Edits to a nanobody against archaeal DsrE

The target is DsrE, an archaeal sulfur reduction protein, and the binder is a 121-residue nanobody.

Target sequence: MTKLLYVIISGQEAEEKFDIALISAIRMVENKRVEKMKILFFGRSELLVARATGDRAEKIRKLIQLGVIDSACTMVAKNFNIEEELKVRGVPLEGYGTRLATLLDEGYVPLSF

Starting binder: EVQLVESGGGLVQAGGSLRLSCAASGRTDSIVPMGWFRQAPGKERTFVARILWVNDNTYYADSVKGRFTISRDNAKNTVYLQMNSLKPEDTAIYYCAADVLGASNSGFDYWGQGTQVTVSS

Backbone model:
Amino acid sequence: MTKLLYVIISGQEAEEKFDIALISAIRMVENKRVEKMKILFFGRSELLVARATGDRAEKIRKLIQLGVIDSACTMVAKNFNIEEELKVRGVPLEGYGTRLATLLDEGYVPLSF
Amino acid sequence: EVQLVESGGGLVQAGGSLRLSCAASGRTDSIVPMGWFRQAPGKERTFVARILWVNDNTYYADSVKGRFTISRDNAKNTVYLQMNSLKPEDTAIYYCAADVLGASNSGFDYWGQGTQVTVSS
Repeated sequence: MTKLLYVIISGQEAEEKFDIALISAIRMVENKRVEKMKILFFGRSELLVARATGDRAEKIRKLIQLGVIDSACTMVAKNFNIEEELKVRGVPLEGYGTRLATLLDEGYVPLSF
Repeated sequence: EVQLVESGGGLVQAGGSLRLSCAASGRTDSIVPMGWFRQAPGKERTFVARILWVNDNTYYADSVKGRFTISRDNAKNTVYLQMNSLKPEDTAIYYCAADVLGASNSGFDYWGQGTQVTVSS
């Protein structure tokens, strides 16, 4: 079975794409479609995570509970001044390039959103 | 649907230690992070520490890092804050808080009543 990596980049310019990635990730895990799942947030998507309310916040809580959120990019979070918001919520901050390379070396198949 | 009850506050001299406890009841399986905030008189409530239910990952505010330790006891649904090397600026009401699946709002929706910690010089 596949190790699946979602790289979620889309922000407010493509909120439907962002939200579908969250919905899809939850369904892939809960319906046991993949061996392992990881999510990297990179770019303006990190603002949507930090500022999530309502249904979007609920999906992010669910993904944290499922243990599939790997990280968001530290430098992007610093640039947007959202480091604490992400960390308090339960989204770790890491170097994007480092985490991407590591997960690919571990055999994760990437999809970008 | 989640109730939080703090205990362990009190008066302590600078350099001393206290251990705060927060017992959770209700839908405890729905907790995502649980943690501590504090509010000094006349100030805004600020983050102290949180622990993730899924994997016990911790995160601390810079002002308490190295002095405070958050931990939990799954059997009792209880989170602890061990506070060492206390300073007068740690004086505040300490609130236990949880973010829970099904909550209506972003951030932490469930709060305890607070427990006073006073650190004398």

Residues are numbered sequentially along each chain, not by an antibody scheme. The site on the target spans two helical stretches, A57 to Q65 and E84 to R89, and their neighboring loops. It mixes charged residues, such as E58, R61 and K87, with nonpolar ones, such as I64 and V88.

None of these binders has been made or tested, and all structures and binding effects are predictions. Each variant is built on and compared with the incumbent, the best design so far, which is initially the starting binder.

Variant 1. A103S alters a CDR3 residue whose backbone hydrogen-bonds to target R61. The change is predicted to be roughly neutral, and the incumbent stays. Serine keeps the same bond, probably because a main-chain contact is indifferent to so small a side-chain change.

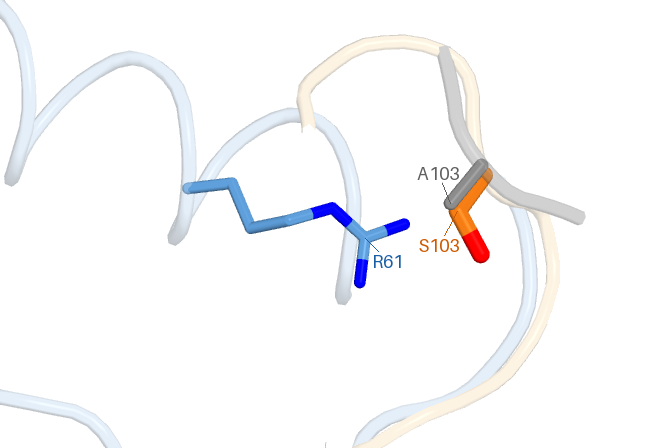
A103S beside target R61, with the old side chain in gray, the new one in orange and target residues in blue. The close-ups each come from a single predicted structure, whose polar contacts are dashed; the description keeps to bonds found in a majority of the models.

Variant 2. The edits are R50L and Y59F in CDR2, and L101M and G102A in CDR3. R50 hydrogen-bonds to the backbone of target K87 and V88, and Y59 rests against both. L101 lies along target R61, K62 and Q65, while the G102 backbone bonds to target E58. With these edits, predicted affinity falls sharply, and they are dropped. No reliable complex emerges. Leucine cannot supply arginine's hydrogen bonds, which may contribute.

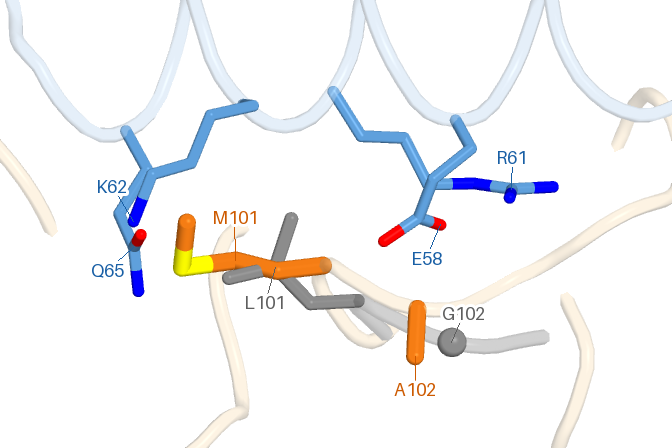
L101M and G102A overlaid on the incumbent's pose, near target E58, R61, K62 and Q65.

Variant 3. This variant combines L52G, D99Y, S106K and F108W. L52 in CDR2 contacts target I64 and G90. In CDR3, D99 forms a salt bridge with target R61, S106 meets target T53, and F108 meets target V88. The binder's modelled hold is far weaker, so the incumbent stands. The placement is uncertain, but removing both a nonpolar side chain and the acidic partner of R61 is plausibly costly.

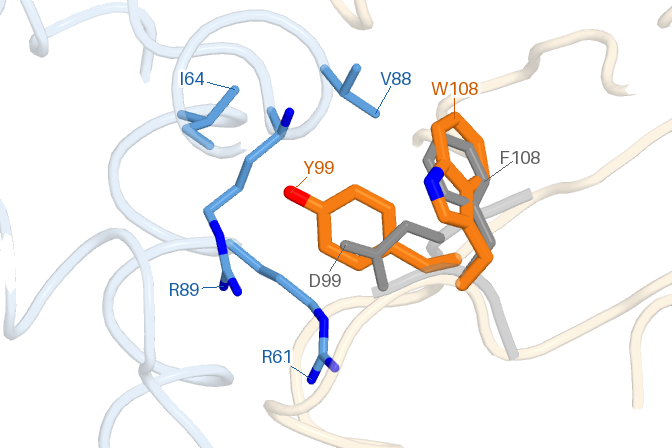
D99Y and F108W overlaid on the incumbent's pose, near target R61, I64, V88 and R89.

Variant 4. S30I, R50V, V54W and G102H span all three CDRs. S30 grazes target Q65 and V54 rests against it, while R50 and G102 make the hydrogen bonds described above. The edits are predicted to make binding much worse and are discarded. There is no dependable structure to inspect. The bonds from R50 are again forfeited, and tryptophan or histidine may crowd positions that held small residues.

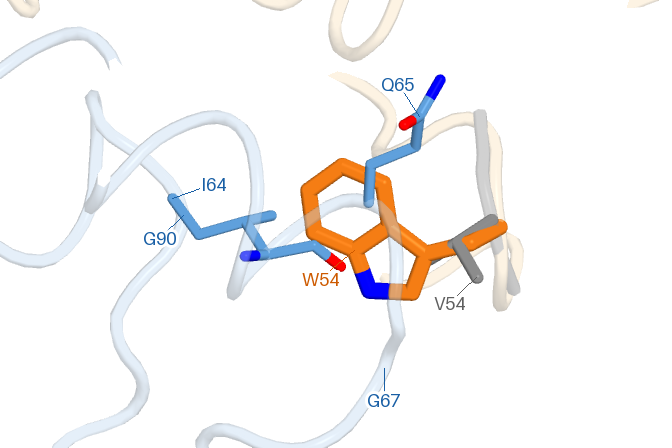
V54W overlaid on the incumbent's pose, near target I64, Q65, G67 and G90.

Variant 5. V54L, L101S, A103Y and N105E change the binder's contacts with one target helix. V54 and L101 both touch target Q65, and the backbones of A103 and N105 bond to target R61. Next to the incumbent, this variant is predicted to bind far worse and is rejected. Its position on the target is unresolved. Serine may be too small and polar to replace leucine's packing, though no edit is isolated.

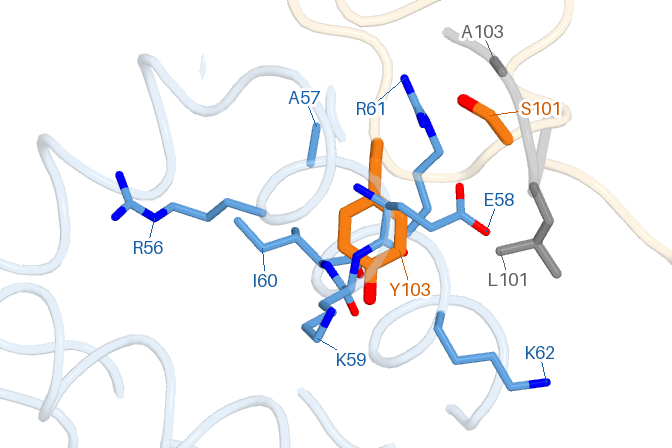
L101S and A103Y overlaid on the incumbent's pose, beside target residues R56 to K62.

Variant 6. The edits are R50I, D99E, L101N and A103D. R50 bonds to the target backbone at K87 and V88, and the other three residues all engage target R61. The calculations indicate that this set strongly disfavors complex formation, and it is not kept. The model settles on no clear arrangement. D99E preserves the charge, but the companion edits prevent any judgment of glutamate itself.

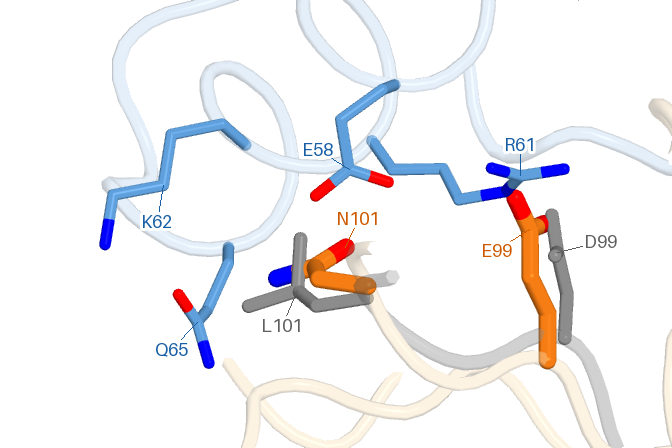
L101N and D99E overlaid on the incumbent's pose, near target E58, R61, K62 and Q65.

Variant 7. P33M replaces a CDR1 proline that only brushes target V88 and R89. The result is predicted to be a better binder and becomes the incumbent. M33 packs against target R89, and binder Y59 gains packing and a hydrogen bond with target E84. Binder D29 loses a backbone bond to target Q65, and binder F108 eases off target V88. Methionine's long, flexible side chain probably helps by reaching a surface that proline cannot cover.

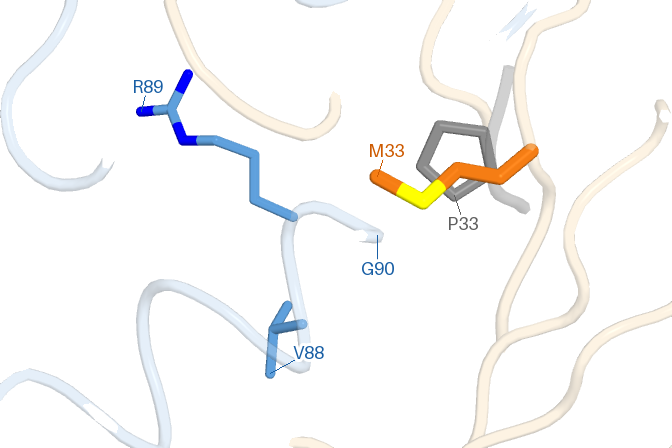
P33M beside target V88, R89 and G90.

Variant 8. This variant carries S30H, Y59F, D99L and S106L. S30 has no consistent contact, Y59 bonds to target E84, D99 pairs with target R61, and S106 skims the target around T53. Predicted affinity falls, and the incumbent remains. L106 packs against target R51, A52, T53 and R89, and binder V100 and S104 gain backbone bonds. However, F59 loses E84, and L99 touches R61 without a salt bridge. These polar losses may outweigh the gains.

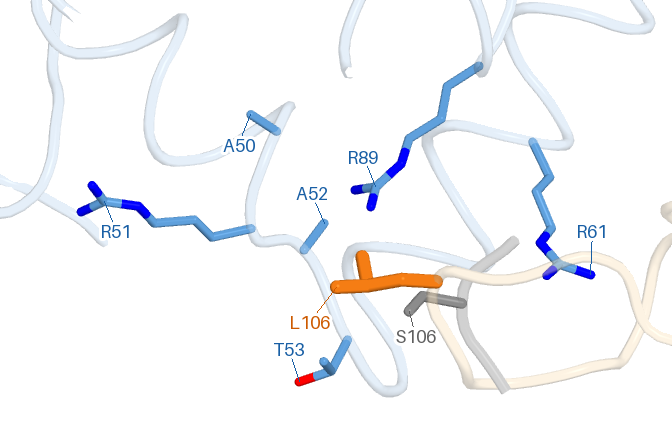
S106L among target A50, R51, A52, T53, R61 and R89.

Variant 9. L101Y, A103S, N105D and S106R all lie in CDR3. L101 covers target R61, K62 and Q65, A103 and N105 bond to R61 through their backbones, and S106 makes only glancing contact. The modelled hold is much weaker, and the edits are dropped. R106 gains a salt bridge with target E85 but sits close to the like charge of target R89. Y101 no longer reaches Q65, and binder Y59 loses target E84. Repulsion and lost packing are plausible causes, whereas A103S was neutral alone.

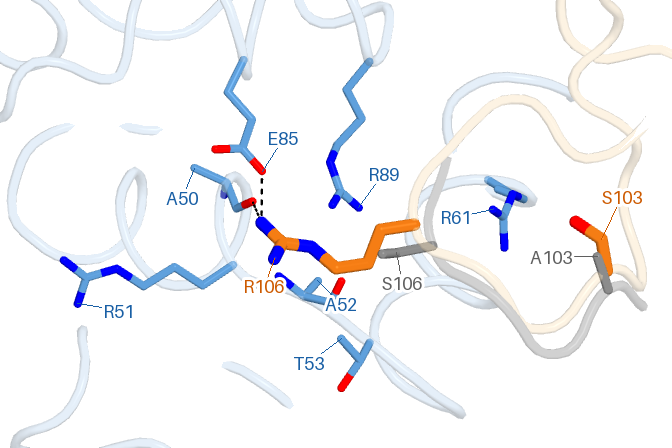
S106R and A103S near target A50 to T53, R61, E85 and R89.

Variant 10. The edits are L52Q, L101R, A103N and D109I. The leucines pack against the target around I64 and K62, respectively. A103 bonds to target R61, and D109 in CDR3 forms a salt bridge with it. The set is predicted to make binding far worse and is discarded. No trustworthy pose results. Both leucines become polar, and R101 could be repelled by target R61 and K62.

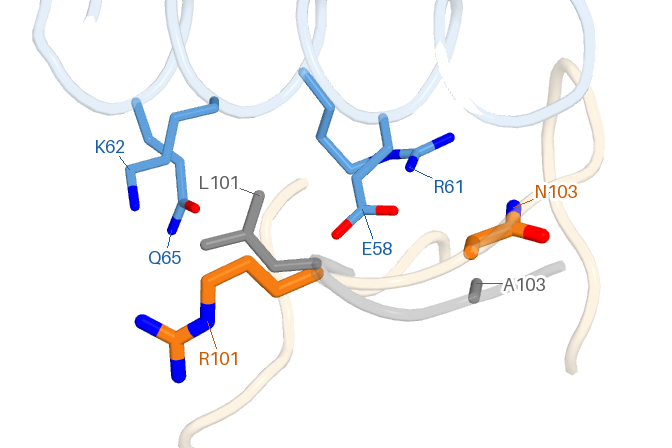
L101R and A103N overlaid on the incumbent's pose, near target E58, R61, K62 and Q65.

Variant 11. F108Y adds a hydroxyl to a CDR3 ring that now only grazes target V88. Compared with the incumbent, the variant is predicted to bind worse and is not kept. Y108 hydrogen-bonds to the V88 backbone, while binder Y59 loses its packing against target E84. This exchange does not clearly explain the decline.

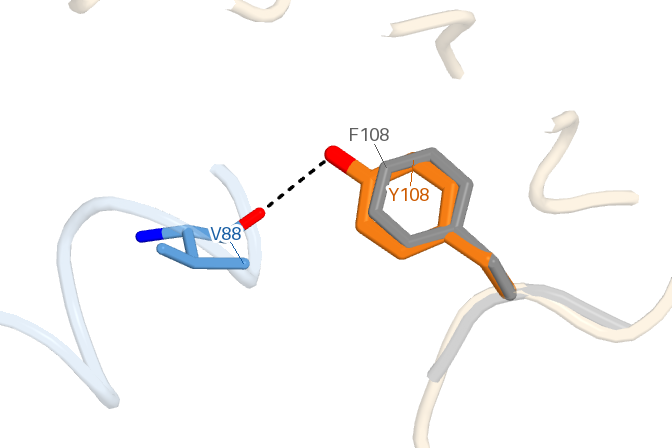
F108Y beside target V88.

Variant 12. D99H, A103I, S106P and G107Y alter CDR3 around target R61. D99 and A103 bond to that arginine, while S106 and G107 touch it lightly. In the calculations, these edits strongly disfavor the complex, and the incumbent stays. The binder cannot be placed with confidence. Losing the D99 charge may matter, and proline could restrict the loop's shape.

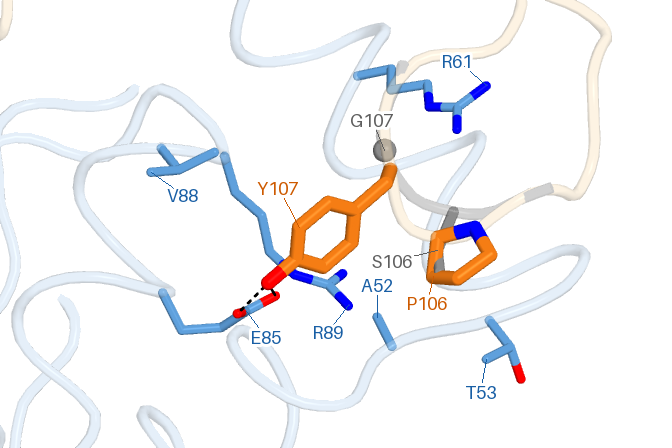
S106P and G107Y overlaid on the incumbent's pose, near target A52, T53, R61, E85, V88 and R89.

Variant 13. The edits are N105S, S106G, G107F and D109G, all in CDR3. N105 bonds to target R61 through its backbone, D109 pairs with its charge, and S106 and G107 make slight contact. The variant is predicted to be a better binder and becomes the incumbent. F107 packs against target A57, I60 and R89, G106 takes over the backbone bond to R61, and binder F108 regains target V88. The D109 salt bridge and the contacts of binder Y59 with target E84 disappear, so neither seems essential. Burial of the new ring, perhaps aided by flexible glycines, is a likely benefit, but the edits share the credit.

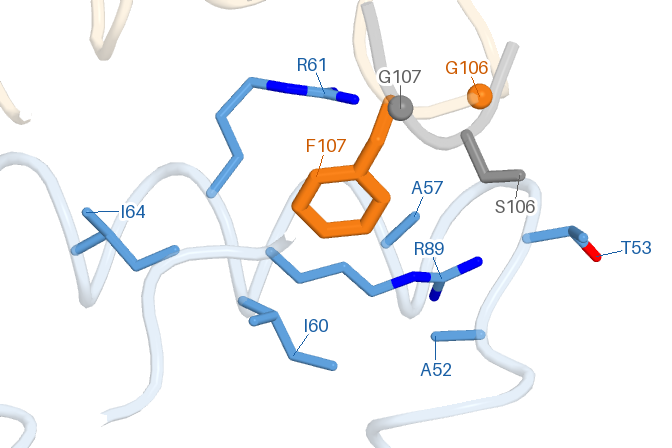
G107F and S106G near target A52, T53, A57, I60, R61, I64 and R89.

Variant 14. This variant combines M33R, L52I, S105R and G109D. M33 rests on target R89 and L52 on target I64 and G90, while S105 and G109 have no stable contact. Predicted affinity drops steeply, and the edits are rejected. D109 restores its salt bridge, and R33 bonds to the R89 backbone but brings positive charge near target R61. I52 loses I64, and binder F107 loses target A57. Repulsion and disturbed packing probably outweigh the added bonds.

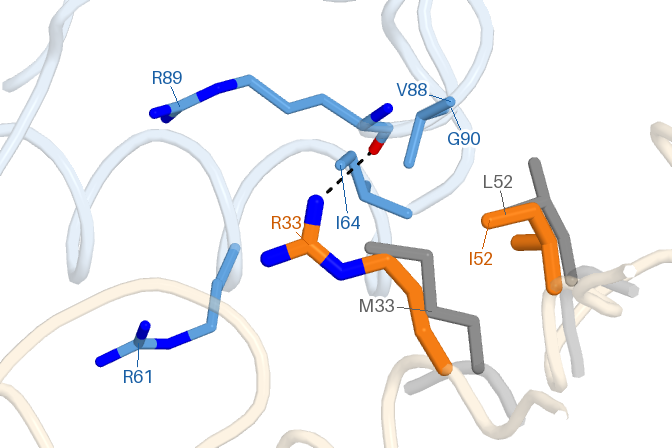
M33R and L52I near target R61, I64, V88, R89 and G90.

Variant 15. The edits are R50K, G102K, G106D and F107N. R50 bonds to the backbone of target K87, the glycine backbones bond to target E58 and R61, and F107 sits against target A57, I60 and R89. The predicted hold is far weaker, leaving the incumbent in place. No credible complex is obtained. Asparagine is unlikely to replace the ring's nonpolar surface, and the loop may need its glycines.

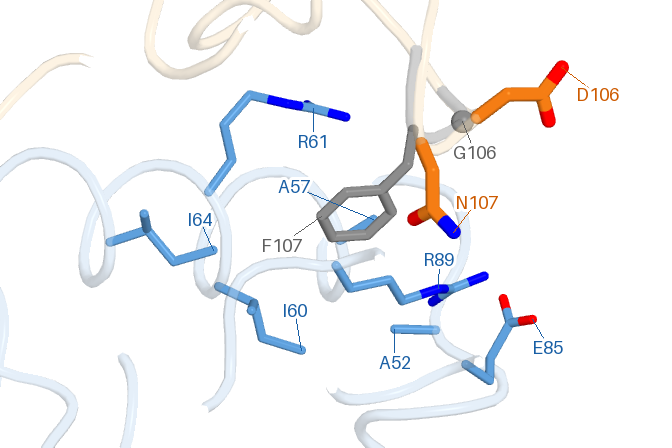
F107N and G106D overlaid on the incumbent's pose, near target A57, I60, R61, I64 and R89.

Variant 16. M34V in CDR1, D56G in CDR2, and S104G and F108Y in CDR3 are made together. Of the old residues, only F108 steadily contacts the target, at V88. The edits are predicted to improve binding and are carried forward. Y108 both packs against V88 and bonds to its backbone, G104 brushes target G54, E58 and R61, and binder L52 loses target G90. V34 and G56 make no steady contact. F108Y was unfavorable alone in variant 11, so its value may depend on the remodelled loop, or the gain may come from the other edits.

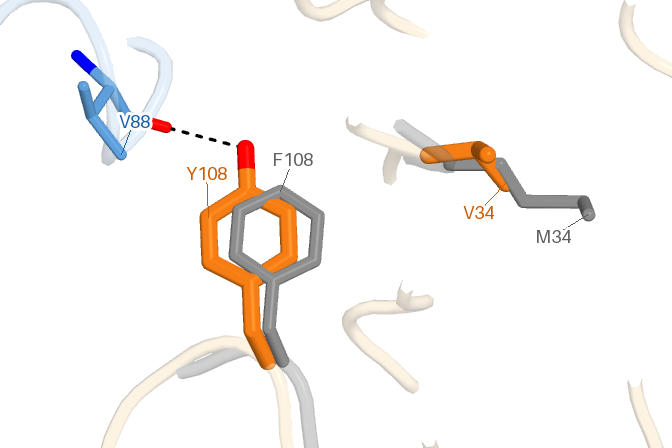
F108Y, beside target V88, and M34V.

Variant 16 is the best design overall, with a confidently modelled interface and much better predicted binding than the starting binder. It carries P33M, M34V, D56G, S104G, N105S, S106G, G107F, F108Y and D109G.

Final binder: EVQLVESGGGLVQAGGSLRLSCAASGRTDSIVMVGWFRQAPGKERTFVARILWVNGNTYYADSVKGRFTISRDNAKNTVYLQMNSLKPEDTAIYYCAADVLGAGSGFYGYWGQGTQVTVSS

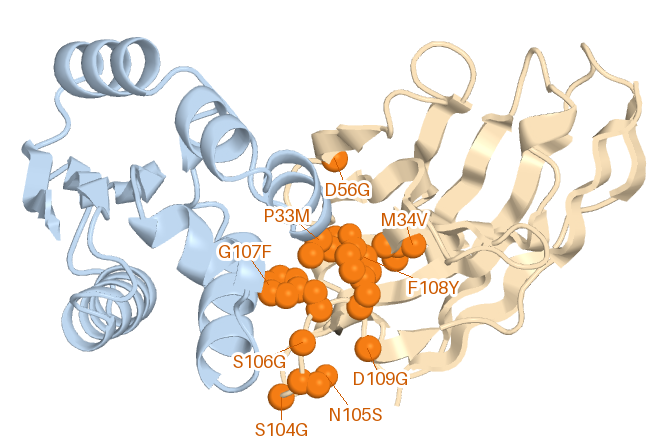
The final complex, with the target in pale blue, the binder in pale orange and side chains that differ from the start as orange spheres.

The predictions favor a binder whose CDR3 surrounds target R61, with an aspartate at 99 for the salt bridge and backbone hydrogen bonds from V100 and G106. They also favor glycine at binder position 102, whose backbone bonds to target E58.

Nonpolar binder side chains carry much of the rest. L101 lies along target R61, K62 and Q65, V32 and L52 cover target I64, and M33 meets target R89. F107 sits against target A57, I60 and R89, while framework F47 and an aromatic residue at 108 cover target V88. Binder R50 bonds to the backbone of target K87, and binder Y59 packs against that lysine.

The predictions argue against adding positive charge near target R61 or R89, making the packing residues polar, or replacing binder R50, D99, L101 or G102. These cautions come from combined edits, so the cost of each is uncertain. An added hydrogen bond or salt bridge does not by itself ensure better predicted binding.